Biochemist: The target is a nucleoside 2-deoxyribosyltransferase from a Candidatus Anoxychlamydiales bacterium, and the binder is a 67-residue minibinder.

Target: MKYYIATSIKRAKEHNLIRDTLNKLGHMITYDWTIHGSIKKTSLKRLKEVGENMVDAIKHADFIVVLLPGGKGTHTELGASLAYNKPVFVHTLDLNLMQLGDQTCAFYYHRLIKHVDCSLEKGAEFINQQLETLFLLSKF

Starting binder: SSAEERRRIRIVKVKIISILWRLFQRGDPSLEEPIRSLKERFKEASAAGDLDELEKILPEAEELAAQ

Where is the site?

Structural biologist: It centers on the target's helix from Glu125 to Leu136 and the tail ending at Phe140, with Met1, Gly26, His27 and Asp62 nearby. The binder's first two helices face it. All structures and binding changes here are computed by a structure prediction model, not measured.

Biochemist: Binder Phe42 rests against target Phe135 and Leu136. What does phenylalanine 42 to threonine do?

Structural biologist: It is predicted to destabilize the complex severely. No reliable binding mode emerges, probably because threonine is too small to cover that hydrophobic patch.

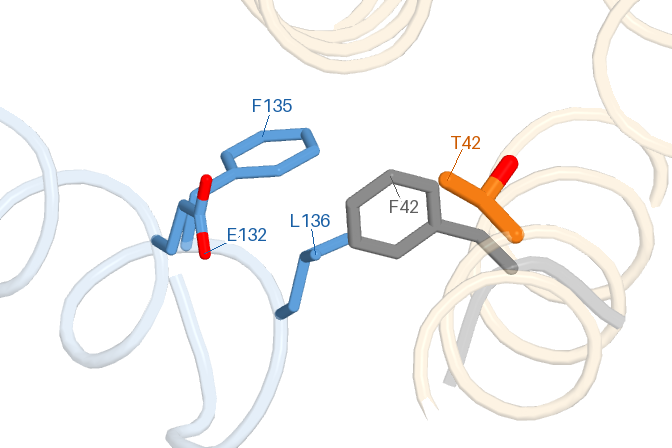
Phenylalanine 42 to threonine near target Glu132, Phe135 and Leu136, with the old side chain gray, the new one orange and target residues blue. In every panel, a dashed line is a polar contact in that particular model; only those that persist from model to model count as bonds in the text.

Biochemist: Binder Arg36 lies against target Phe140. What about arginine 36 to isoleucine?

Structural biologist: The variant ranks about level and is not kept. Isoleucine also meets Phe140, suggesting that the charge is dispensable.

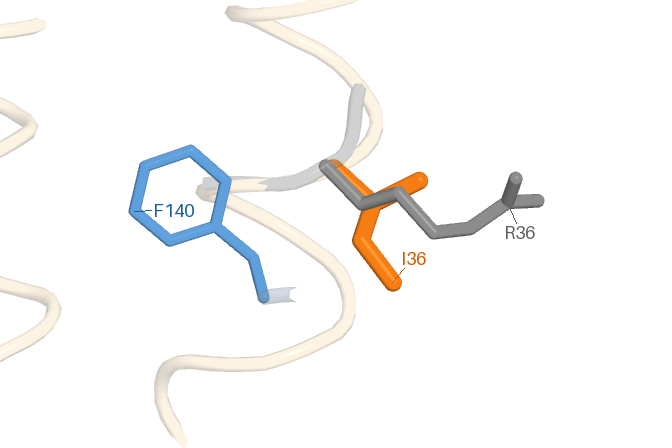
Arginine 36 to isoleucine beside target Phe140.

Biochemist: Binder Ser18 touches target Met1 and hydrogen-bonds to its backbone. And serine 18 to leucine?

Structural biologist: That is expected to be a much weaker binder, with no dependable placement on the target. Leucine is probably too bulky so close to Met1.

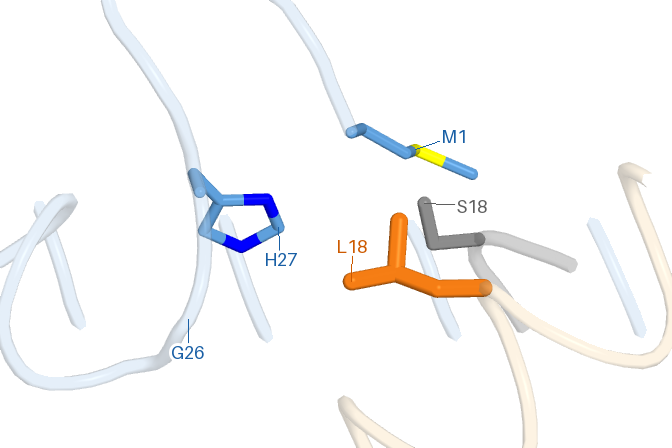
Serine 18 to leucine near target Met1, Gly26 and His27.

Biochemist: Next come leucine 20 to serine, arginine 36 to threonine and lysine 39 to isoleucine. Leu20 contacts target Phe135, Arg36 contacts Phe140, and Lys39 hydrogen-bonds to Ser138 and the backbone of Phe135, Leu136 and Ser138.

Structural biologist: Together they are predicted to diminish binding sharply. Ser20 still reaches Phe135, but binder Trp21 no longer does, and Thr36 only grazes Phe140. Ile39 touches both rings but cannot make lysine's hydrogen bonds, a plausible cause that this combination cannot isolate.

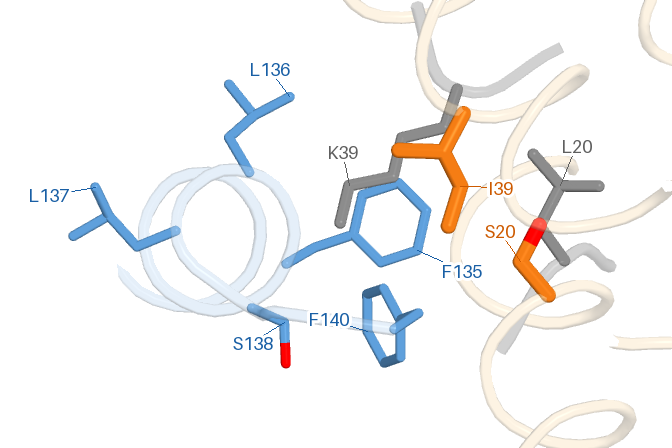
Lysine 39 to isoleucine and leucine 20 to serine, with target Phe135, Leu136, Ser138 and Phe140.

Biochemist: Binder Arg10 forms a salt bridge with target Glu125. How does arginine 10 to lysine fare?

Structural biologist: It ranks higher and becomes the current lead. Lysine keeps the bridge and also nestles against Glu125, while binder Lys39 gains a hydrogen bond to the target's Phe140 backbone. The slimmer side chain may simply fit better.

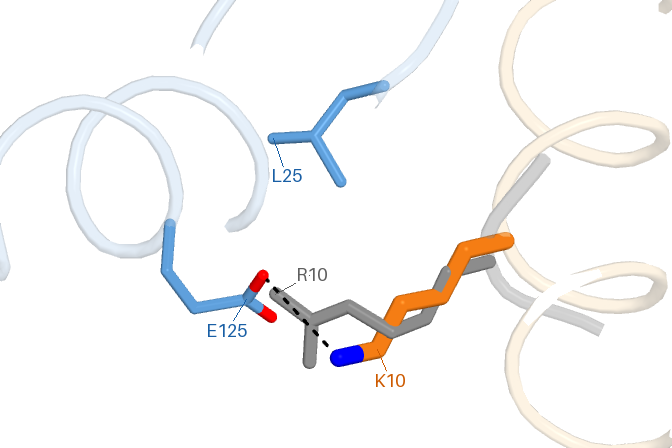
Arginine 10 to lysine near target Leu25 and Glu125.

Biochemist: Take isoleucine 35 to alanine, serine 46 to threonine and alanine 47 to lysine. Ile35 leans on target Phe140, Ser46 skims Glu132, and Ala47 has no lasting contact.

Structural biologist: The set is predicted to stabilize the complex, so all three carry forward. Ala35 and Lys47 make no persistent contact, and Thr46 still only skims Glu132. Binder Arg36 settles against Phe140, while Lys39 loses its hydrogen bond to the target's Leu136 backbone. These contacts do not readily explain the gain.

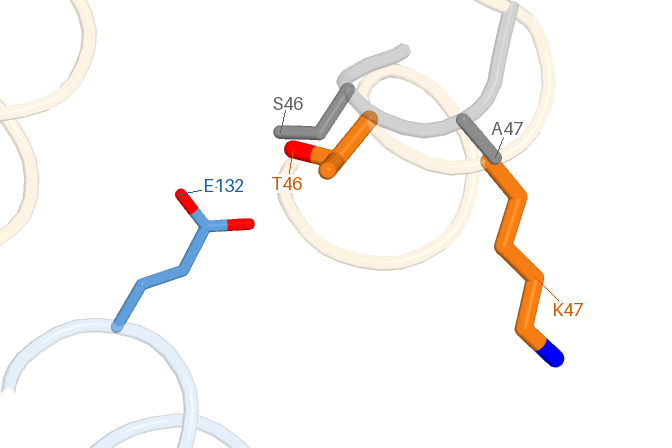
Serine 46 to threonine and alanine 47 to lysine, with target Glu132.

Biochemist: Binder Val14 sits against target Leu25, Gly26 and His27. What happens with valine 14 to alanine?

Structural biologist: Binding is predicted to diminish, so valine stays. Alanine only brushes Leu25, His27 and Asn128, and probably leaves the space underfilled.

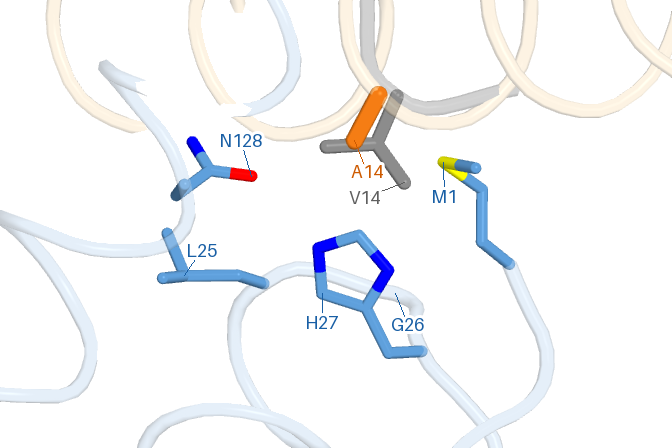
Valine 14 to alanine near target Leu25, Gly26, His27 and Asn128.

Biochemist: Consider isoleucine 17 to arginine, serine 18 to glycine and phenylalanine 42 to tyrosine. Ile17 contacts target Glu132 and Phe135, Ser18 contacts Met1, and Phe42 covers Phe135 and Leu136.

Structural biologist: This is expected to be a stronger binder, and it takes over as the current lead. Arg17 stretches along Met1, Leu131 and Phe135, hydrogen-bonds to Asn128 and forms a salt bridge with Glu132. Tyr42 retains Phe135 and hydrogen-bonds to Glu132. Gly18 hardly meets Met1, and binder Trp21 gains contact with target Asp62 and Pro87. Pairing polar tips with hydrophobic contact seems to suit this surface, though no substitution can take sole credit.

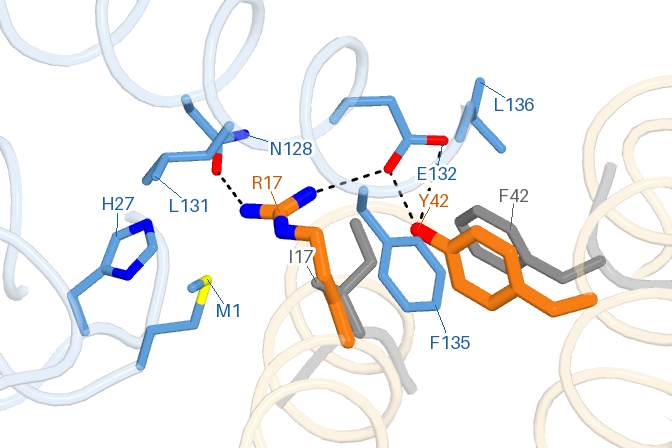
Isoleucine 17 to arginine and phenylalanine 42 to tyrosine, with target Asn128, Leu131, Glu132 and Phe135.

Biochemist: What of arginine 17 to alanine, arginine 36 to leucine and threonine 46 to aspartate? Arg17 has those new contacts, Arg36 meets target Phe140, and Thr46 lies near Glu132.

Structural biologist: The variant ranks far lower. Ala17 retains only Phe135, Leu36 still meets Phe140, and Asp46 puts negative charge beside Glu132. Losing arginine's network and adding repulsion could both contribute.

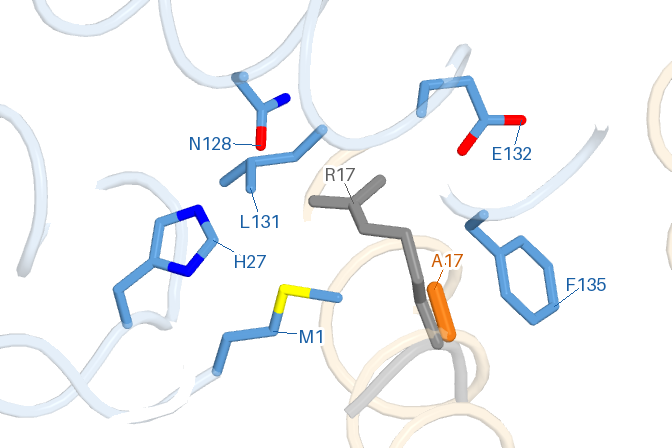
Arginine 17 to alanine near target Asn128, Leu131, Glu132 and Phe135.

Biochemist: Another variant combines lysine 13 to histidine, valine 14 to leucine and tryptophan 21 to tyrosine. Lys13 pairs with target Glu132, Val14 meets Gly26 and His27, and Trp21 lies among Met1, Asp62, Pro87, Leu134 and Phe135.

Structural biologist: A large destabilization is predicted, and the binder finds no convincing position. Histidine may forfeit the salt bridge, leucine may crowd the loop, and tyrosine may underfill the pocket, but their effects cannot be separated.

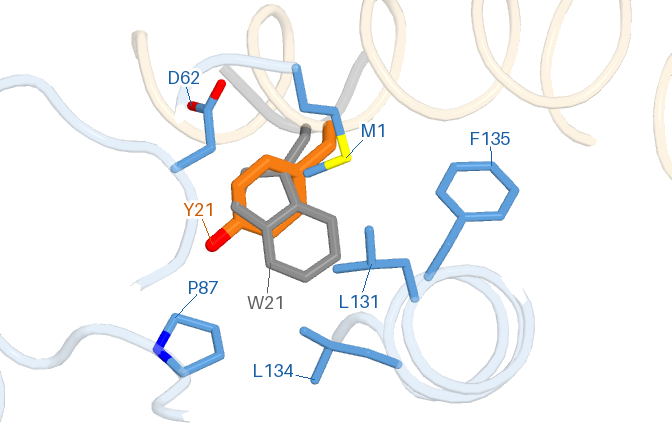
Tryptophan 21 to tyrosine among target Met1, Asp62, Pro87, Leu134 and Phe135.

Biochemist: Binder Glu55, on the third helix, has no regular target contact. Does glutamate 55 to arginine matter?

Structural biologist: Predicted binding is essentially unchanged, and glutamate stays. Arginine makes no lasting contact either, which probably explains the indifference to charge.

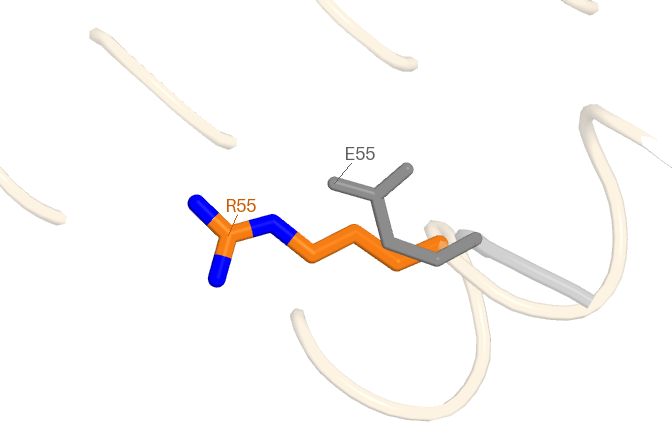
Glutamate 55 to arginine, with no target residue close enough to draw.

Biochemist: How about isoleucine 11 to arginine, lysine 39 to arginine and lysine 43 to arginine? Ile11 grazes target Lys24 and Leu25, Lys39 hydrogen-bonds to Phe135 and Ser138, and Lys43 rests on Leu136.

Structural biologist: They rank alongside the current lead and are not adopted. Arg11 hydrogen-bonds to the backbone of Lys24, and Arg43 to that of Leu136. Arg39 keeps the backbone hydrogen bonds but loses contact with Leu136 and Phe140. Gains and losses may cancel.

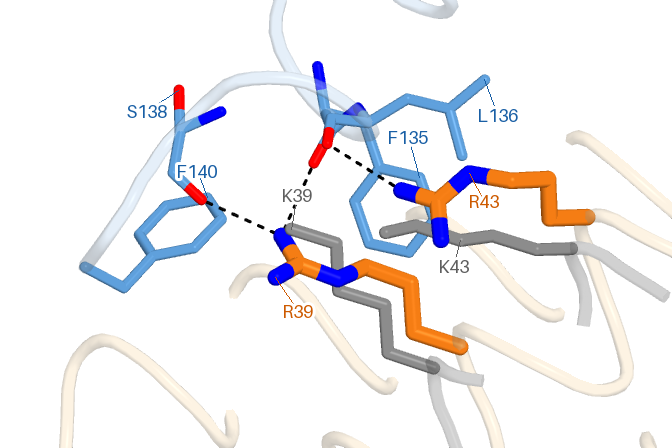
Lysine 39 to arginine and lysine 43 to arginine, with target Phe135, Leu136, Ser138 and Phe140.

Biochemist: Binder Gly18 makes only glancing contact with target Met1. What follows from glycine 18 to isoleucine?

Structural biologist: The complex is predicted to be greatly destabilized. Ile18 presses on Met1, but binder Val14, Arg17 and Trp21 lose target His27, Met1 and Asp62, respectively. As with leucine, bulk here probably pushes the helix out of place.

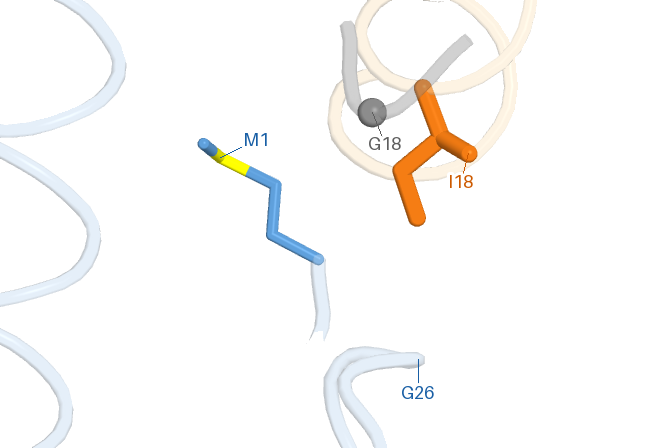
Glycine 18 to isoleucine beside target Met1 and Gly26.

Biochemist: Binder Ile11 just reaches target Lys24 and Leu25. And isoleucine 11 to valine by itself?

Structural biologist: It is expected to bind about equally well, so the current lead stands. Val11 and binder Val14 both settle against Leu25, but this edge position appears tolerant.

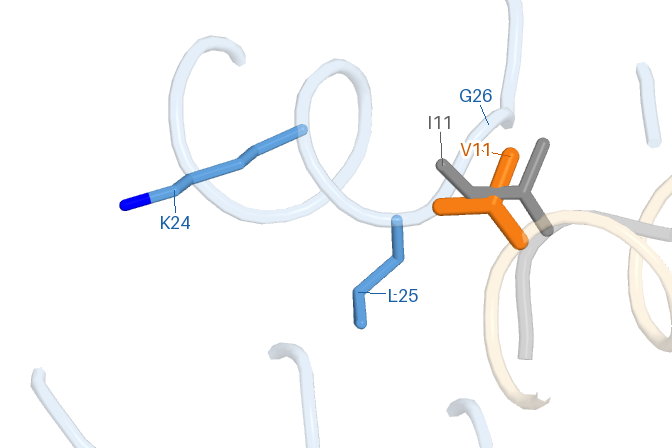
Isoleucine 11 to valine near target Lys24, Leu25 and Gly26.

Biochemist: Now leucine 20 to phenylalanine, arginine 22 to lysine and lysine 39 to glutamate. Leu20 contacts target Phe135, Arg22 pairs with Asp62 beside the like-charged Lys2, and Lys39 hydrogen-bonds at the end of the target helix.

Structural biologist: The variant ranks much lower, with no trustworthy arrangement of the complex. Glutamate would be a poor partner for backbone carbonyls at a helix end, although the other substitutions may share responsibility.

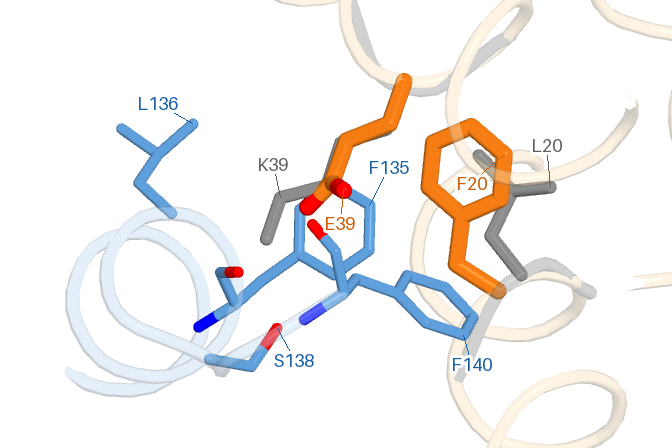
Lysine 39 to glutamate and leucine 20 to phenylalanine, laid onto the earlier design's pose, with target Phe135, Leu136, Ser138 and Phe140.

Biochemist: Binder Arg36 still lies against target Phe140. What does arginine 36 to valine give?

Structural biologist: No appreciable change in binding is predicted, and arginine stays. Valine scarcely reaches Phe140, so this contact seems to contribute little.

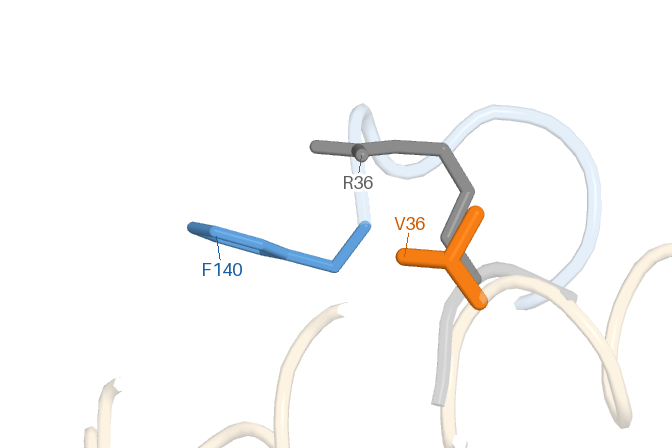
Arginine 36 to valine beside target Phe140.

Biochemist: Which design is best overall?

Structural biologist: The one carrying Lys10, Arg17, Gly18, Ala35, Tyr42, Thr46 and Lys47. It ranks far higher than the start, with a confidently predicted interface in which Ala35 does touch target Phe140.

Final binder: SSAEERRRIKIVKVKIRGILWRLFQRGDPSLEEPARSLKERYKEATKAGDLDELEKILPEAEELAAQ

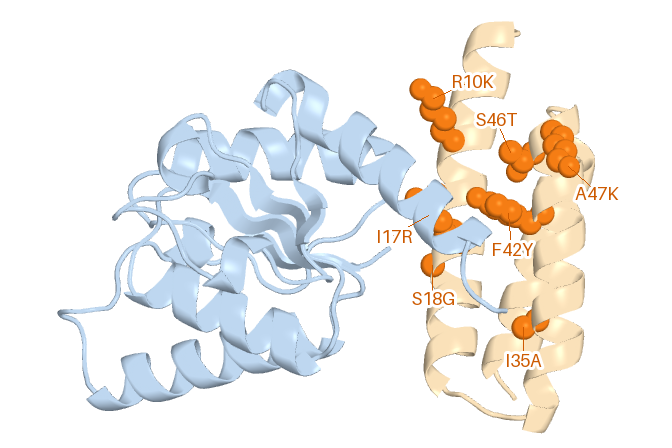
The final complex, with the target pale blue, the binder pale orange and side chains that differ from the start as orange spheres.

Biochemist: So what does this target want from a binder?

Structural biologist: The predictions favor hydrophobic cover for target Phe135, from binder Leu20, Trp21 and an aromatic residue at 42, with Val14 against the Gly26 and His27 loop. Around that, they favor positive side chains: Lys10 at target Glu125, Lys13 and Arg17 at Glu132, and lysine or arginine at 39 for the helix end. Support for binder positions 13, 17, 20, 21 and 39 comes only from contacts and combined substitutions.

Binder positions 11, 36 and 55 appear forgiving, while 18 should stay tiny. The predictions argue against bulk at 18, alanine at 14 and threonine at 42, and, less certainly, against acidic residues at 39 or 46.